Student: The target is a bacterial protein-tyrosine-phosphatase.

Target sequence: MKILMVCLGNICRSPLAEGIMKTKMPGNFVVDSAGTISMHEGEYPDKRAIKTAANHNIDISKQRSRPITRKDFETFDKIYCMDIDVLQDVVSKTRYEEERQKVSLFLEVLGDHENAEVPDPYWGDMSDFEKVFQLLDRGCDAIKNQISQS

Starting nanobody, numbered sequentially along the chain: EVQLVESGGGVVQPGRSLRLSCAASGFTISALVWHWVRQAPGKGLEWIGNILHKGNHYYNPSLKSLVTISRDDSTNTLYLQMNSLRAEDTAIYYCARSAGRRRRGRRGSYDSWGKGTLVTVSS

Computed backbone of the complex, before any changes:
Amino acid sequence: MKILMVCLGNICRSPLAEGIMKTKMPGNFVVDSAGTISMHEGEYPDKRAIKTAANHNIDISKQRSRPITRKDFETFDKIYCMDIDVLQDVVSKTRYEEERQKVSLFLEVLGDHENAEVPDPYWGDMSDFEKVFQLLDRGCDAIKNQISQS
Amino acid sequence: EVQLVESGGGVVQPGRSLRLSCAASGFTISALVWHWVRQAPGKGLEWIGNILHKGNHYYNPSLKSLVTISRDDSTNTLYLQMNSLRAEDTAIYYCARSAGRRRRGRRGSYDSWGKGTLVTVSS
């Protein structure tokens, strides 16, 4: 199974989600990340995201930002968007119902939350990055469990 | 061209229910994310909730028990069901398409708007 994590810039939320999800899934799973904009293409993740992951023994420092492409809808089985704005952008890039059915909001798997969005920590500090990490970790656990039960 | 037309507003007594409609043309509503928002006299925009492309929905926590958002794909229409209406629910109600921006209480978060339908809750 191939999983894509998507946020705006692919430097904060989706690199963390990729790194976390890789630690939870078997080696035959493919996990990658992308952004809805190309502003940061080729850049490493935000230094704060790298530090936050490292504090949890996860190395995301070698990841590179890239925009989502049409090929991603063919390659990946599941596409998880960090917030509703990202979801709208990704859905608007689909051409077929089969592609749209692959796309979902990342925290929707938690079920009981009024807010199913992962906040963008870009304008925040290290405590915001840690809160985002914890939320992504919970979401990745739920995704693992959902996939295991199907 | 995308067009959104809200209807179903009017004067209603407190405690009653009301169903608002938003007829959409120029696109398929199930391929996008849609919002209901309202603006009370002299107030800023208040986000009510949304419906996603797969049909799941999220609501403003303060309104969650009072509202239901749905859609009918066969008529390309969005609905807002409001129950136990109060005087504070008096507002112009809009359906809106997400502009791909955060901050749902801001007009810039939406790139298509209906004209709105006025709901007045008065005894």

All structures and binding effects here are computed predictions rather than measurements. What does R102K do in the binder's CDR3?

Tutor: Predicted binding is essentially unchanged, so the start remains the parent sequence. Lysine keeps the positive charge, and neither version has a reliable placement on the target.

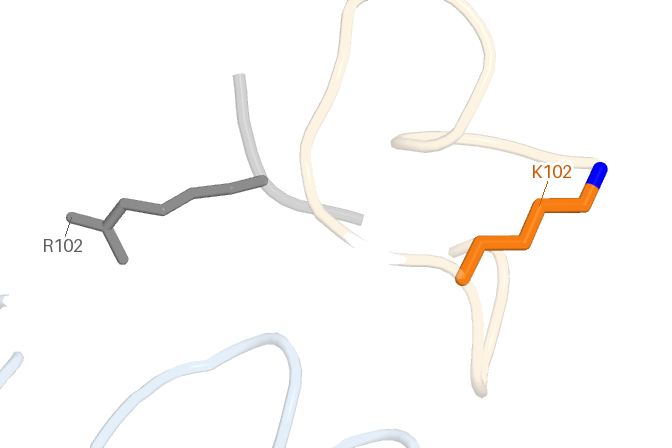
R102K, with the old binder laid onto the new pose, has the old side chain in gray and the new in orange, while target residues, otherwise blue, are too distant to draw. These views use one predicted model apiece and draw its polar contacts as dashes; the text counts only contacts that most of the models share.

Student: What about L32Y in CDR1?

Tutor: Predicted binding is improved, and L32Y is carried forward. The binder now adopts a credible pose, with its Tyr32 against target Gln88. The broad ring may give the glutamine a better resting surface than leucine does.

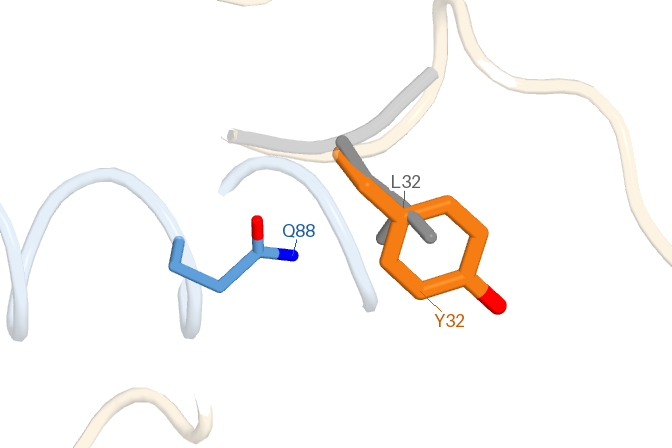
L32Y is shown beside target Gln88.

Student: And N56T in CDR2?

Tutor: The modelled interaction gets stronger, so N56T joins the parent sequence. Both side chains hydrogen-bond to target Glu108, but threonine, with its methyl group, also packs against it. That fit may outweigh the loss of a salt bridge between binder Lys64 and target Glu114.

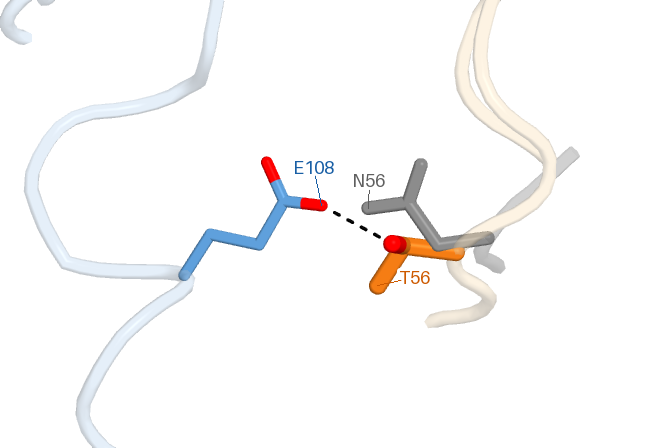
N56T is shown with target Glu108.

Student: How does A31Y+H57T fare?

Tutor: Predicted binding is about the same, and neither mutation is kept. In CDR1, Tyr31 lies against target Arg100 as alanine does and adds a backbone hydrogen bond to target Gln88. Binder Val33 gains contact with target Ile84, while CDR2 position 57 has no lasting partner either way.

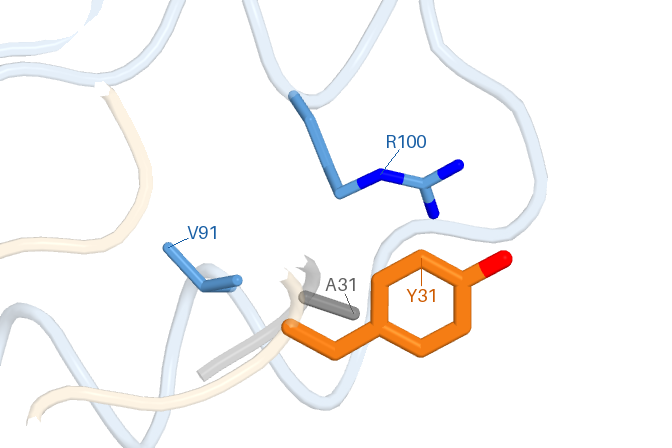
A31Y appears with target Val91 and Arg100.

Student: What happens with S30Y+V33I, both in CDR1?

Tutor: Predicted binding is much weaker, with no dependable pose. In the parent sequence, Ser30 grazes target Arg100, while Val33 rests on target Leu87 and makes a backbone hydrogen bond to Gln88. Either larger side chain could crowd the interface.

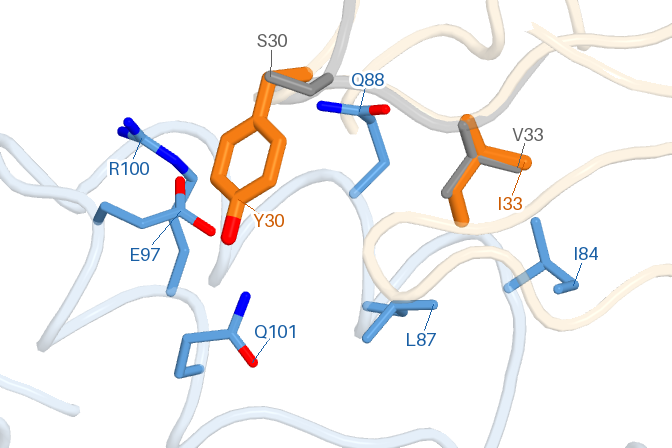
S30Y+V33I is laid onto the earlier pose, near target Leu87, Gln88 and Arg100.

Student: And Y58E+R101K?

Tutor: The pair is predicted to destabilize the complex greatly, leaving its geometry uncertain. CDR2 Tyr58 ordinarily covers target Leu105 and Ala116, and CDR3 Arg101 touches target Leu8 and forms a backbone hydrogen bond with Asp89. Glutamate seems poorly suited to a nonpolar patch, but this step cannot separate the mutations.

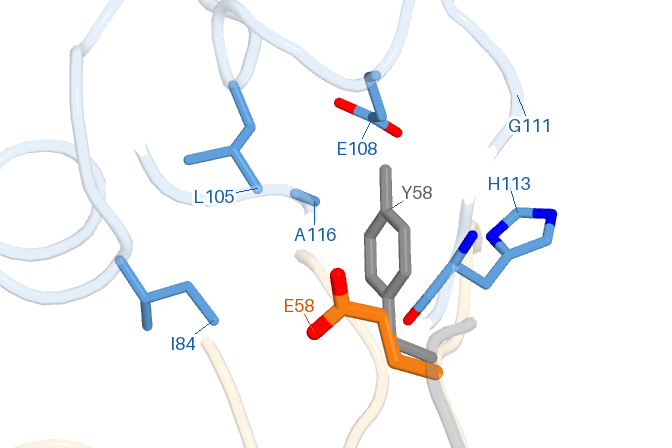
Y58E is shown among target Leu105, Glu108, His113 and Ala116.

Student: What does V33I+G100L give?

Tutor: It underperforms badly in silico, and no clear pose emerges. Binder Gly100, in CDR3, skims target Asp85, Gln88 and Asp89. Leucine would bring a greasy group to that polar surface and restrict the loop, though the extra bulk at binder position 33 could also be responsible.

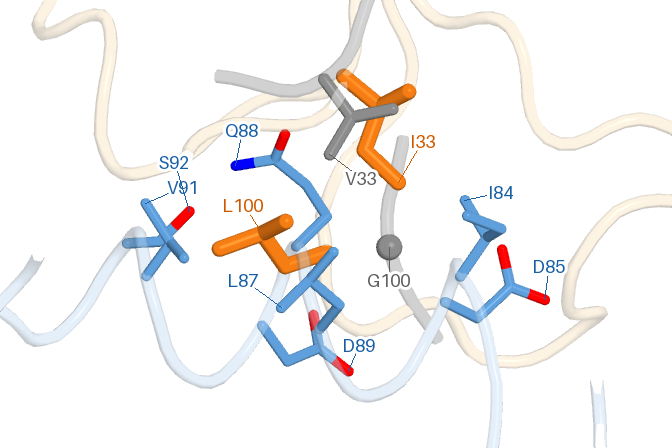
V33I+G100L is overlaid on the earlier pose, with target Asp85, Leu87, Gln88 and Asp89.

Student: What about A31Y alone?

Tutor: Predicted binding is effectively unchanged, so the parent sequence keeps Ala31. Tyrosine preserves the packing against target Arg100 and adds a hydrogen bond to it. That bond may do little more than replace one with water.

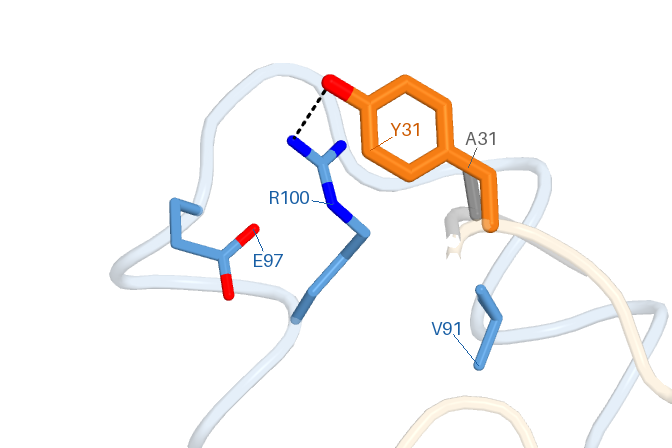
A31Y is drawn with target Val91, Glu97 and Arg100.

Student: How about L52R+R102E?

Tutor: Predicted binding is sharply reduced, and the binder cannot be placed reliably. Its CDR2 Leu52 sits against target Leu87 and Leu105, where burying arginine's charge would probably be costly. Binder Arg102 has no consistent contact, but reversing its charge may also contribute.

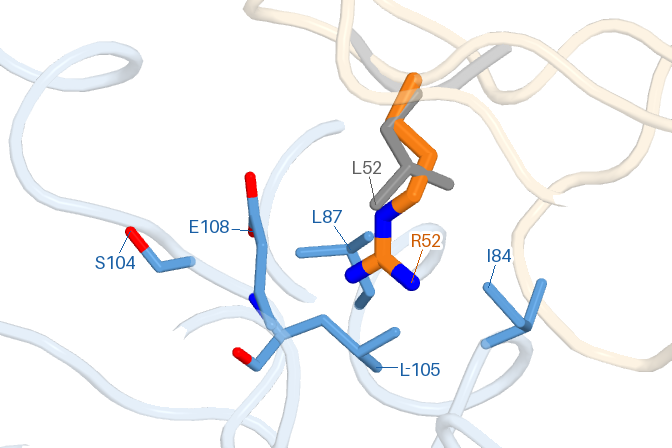
L52R is laid onto the earlier pose beside target Ile84, Leu87 and Leu105.

Student: And A31I?

Tutor: The modelled interaction stays about level, and the mutation is not kept. Isoleucine leans on target Arg100 just as alanine and tyrosine do, suggesting that this binder position accepts a range of sizes.

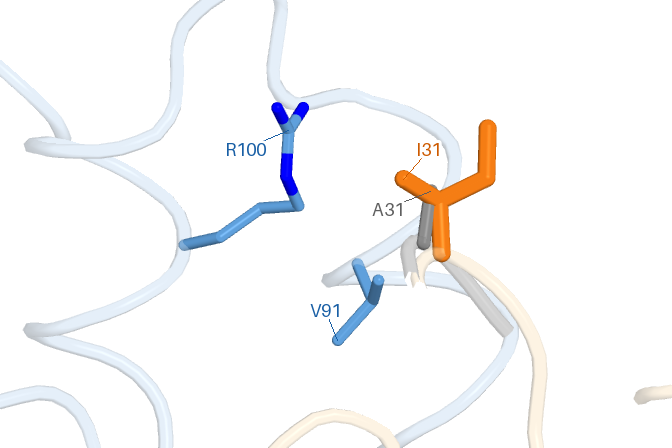
A31I appears beside target Val91 and Arg100.

Student: What does L52V do?

Tutor: The modelled interaction gets far weaker, with no convincing pose. Valine is still hydrophobic, but it is shorter and branches nearer the backbone. It probably cannot reach target Leu87 and Leu105 as leucine does, so shape seems to matter along with nonpolar character.

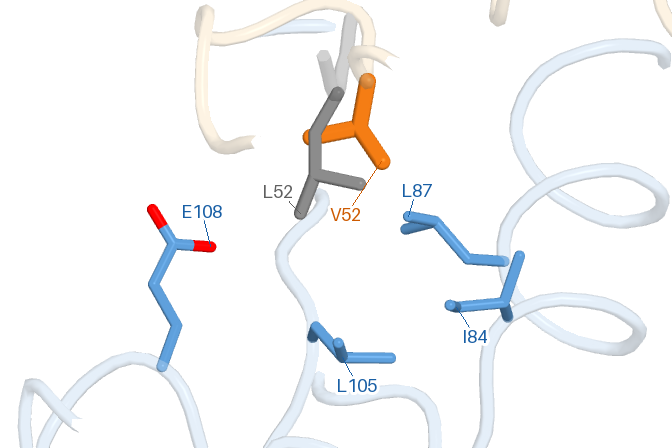
L52V is shown with target Ile84, Leu87, Leu105 and Glu108.

Student: What about R104H in CDR3?

Tutor: Predicted binding is roughly unchanged, so Arg104 stays. The arginine has no persistent contact in this parent sequence, whereas histidine meets target Leu8 and Tyr122 and hydrogen-bonds to Asp120. Elsewhere, binder Lys64 regains its salt bridge and His57 and Gly108 add backbone hydrogen bonds, while His53 loses packing with target Val103. The contacts do not explain why these additions bring no net gain.

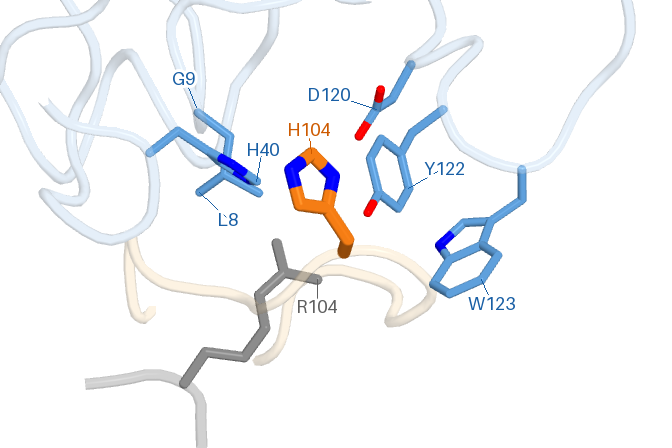
R104H, with the old binder laid onto the new pose, is shown near target Leu8, Asp120 and Tyr122.

Student: And K54V+R102H?

Tutor: Predicted binding is far weaker, and the pose becomes unreliable. CDR2 Lys54 lies along target Gln101 and hydrogen-bonds to Ser104 and to the backbone of Gln101 and Val103. Valine's short side chain cannot donate such bonds. That is the likelier cause, although R102H is not tested separately.

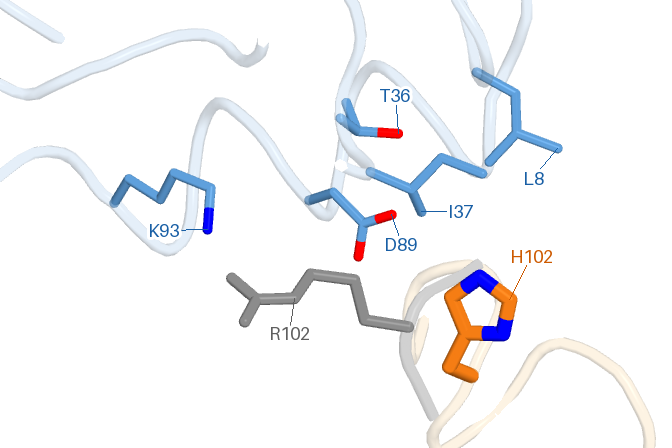
R102H is drawn with target Leu8, Thr36, Ile37, Asp89 and Lys93.

Student: How does H53M in CDR2 fare?

Tutor: It is predicted to destabilize the complex severely, leaving no trustworthy pose. Binder His53 nestles among target Leu87, Val91, Arg100 and Val103, hydrogen-bonding to the backbone of Arg100 and Val103. Methionine offers nonpolar bulk but lacks the ring nitrogens that probably anchor this arrangement.

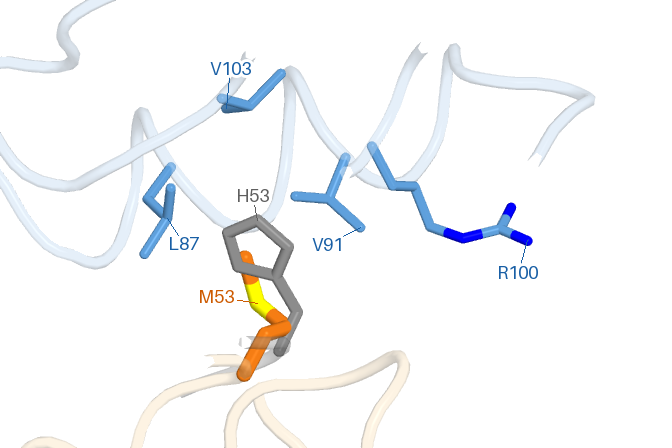
H53M is shown among target Leu87, Val91, Arg100 and Val103.

Student: What happens with A31Y+W34M in CDR1?

Tutor: It outperforms the parent sequence by a wide margin in silico, and both mutations are carried forward. Binder Tyr31 keeps the packing with target Arg100, hydrogen-bonds to it and adds a backbone hydrogen bond to Gln88. Binder Val33 shifts from target Leu87 to Ile84, and binder His53 loses packing with target Arg100 and Val103.

Since A31Y alone is neutral, W34M appears necessary for the gain, by itself or together with Tyr31. Neither tryptophan nor methionine at position 34 holds a target contact, so the effect may be indirect, perhaps through internal packing that reseats CDR1.

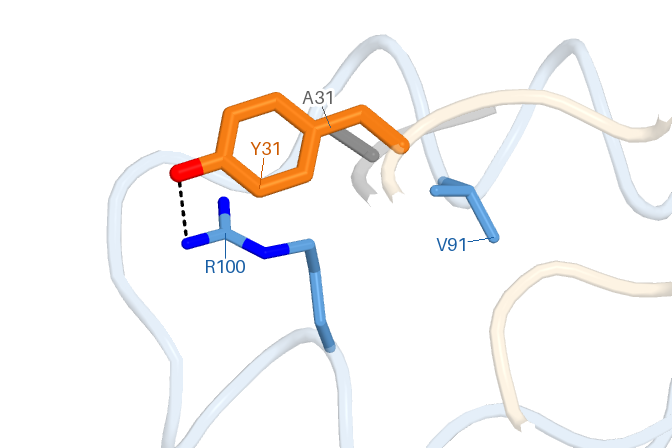
A31Y is pictured with target Val91 and Arg100.

Student: And G100S?

Tutor: Predicted binding is practically unchanged, and the binder keeps Gly100. Serine brushes target Gln88, Asp89 and Ser92, much as glycine brushes Asp85, Gln88 and Asp89. A small polar group seems to fit without adding much.

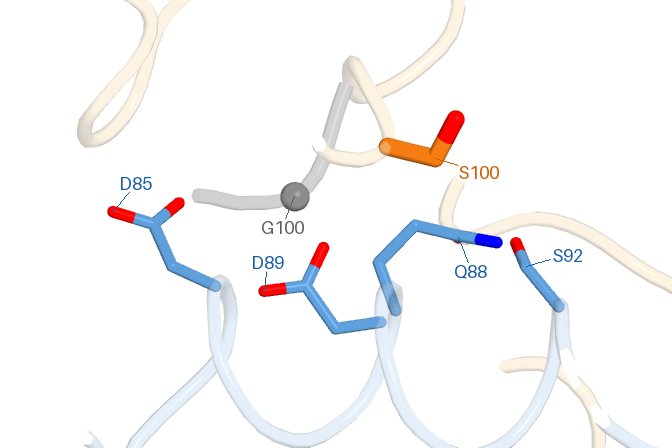
G100S appears with target Asp85, Gln88, Asp89 and Ser92.

Student: What does V33L do?

Tutor: Predicted binding is greatly reduced. Leucine retains valine's contact with target Ile84 and the backbone hydrogen bond to Gln88, and adds packing with Leu87 and Gln88. Binder Pro61 also meets target Glu114. These contacts do not account for the loss, though a longer side chain might strain a tight fit.

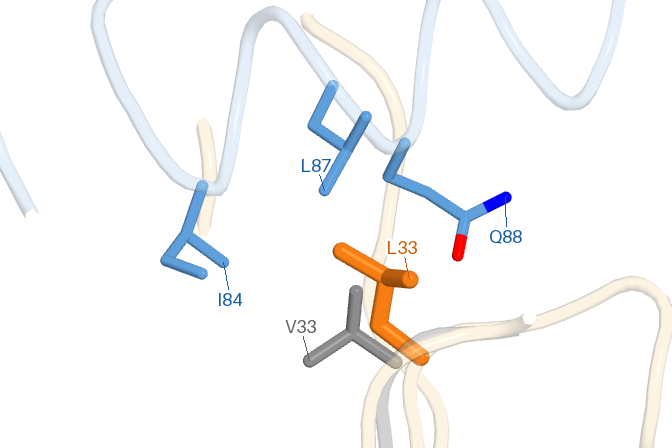
V33L is shown beside target Ile84, Leu87 and Gln88.

Student: How about Y58T?

Tutor: The modelled interaction gets much weaker. Tyrosine's ring covers target Leu105 and Ala116, whereas threonine only grazes His113 and Ala116. Losing that coverage probably costs more than is recovered by new contacts from binder Pro61 to target Glu114 and binder Arg102 to target Leu8.

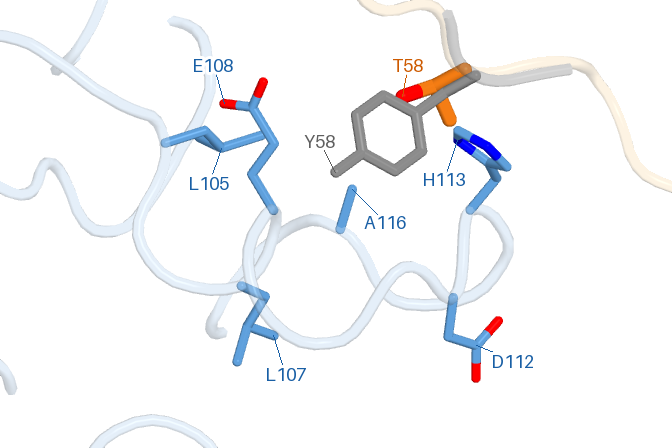
Y58T is drawn with target Leu105, His113 and Ala116.

Student: Which design ranks highest overall?

Tutor: The one carrying A31Y+L32Y+W34M+N56T. Its predicted binding is far stronger than the start's, and its modelled interface is well defined.

Its sequence: EVQLVESGGGVVQPGRSLRLSCAASGFTISYYVMHWVRQAPGKGLEWIGNILHKGTHYYNPSLKSLVTISRDDSTNTLYLQMNSLRAEDTAIYYCARSAGRRRRGRRGSYDSWGKGTLVTVSS

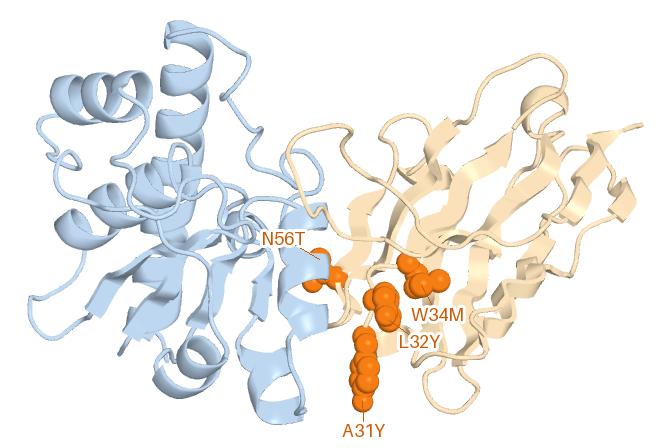
The whole final complex shows the target in pale blue and the binder in pale orange, with side chains that differ from the start as orange spheres.

Student: What does this target want from a binder?

Tutor: The predictions favor a closely fitted CDR2: leucine at 52 against target Leu87 and Leu105, histidine at 53 to combine packing with hydrogen bonds to the target backbone, and tyrosine at 58 over target Leu105 and Ala116. Threonine at 56 suits target Glu108. A long hydrogen-bond donor such as lysine at 54 also looks valuable, though that evidence comes from paired mutations.

In CDR1, they favor tyrosine at 32 against target Gln88, compact valine at 33, and methionine at 34 alongside Tyr31. In the final model's CDR3, Arg101 and Arg104 form salt bridges with target Asp85 and Asp120 respectively, although histidine at 104 is tolerated in an earlier parent sequence.

The predictions argue against shortening binder residues 52 or 58, removing the polar ring at 53, or enlarging 33. Less certainly, they disfavor charge at 52 or 58 and bulk at 100. Extra contacts alone, as at positions 31, 33 and 104, do not ensure stronger predicted binding.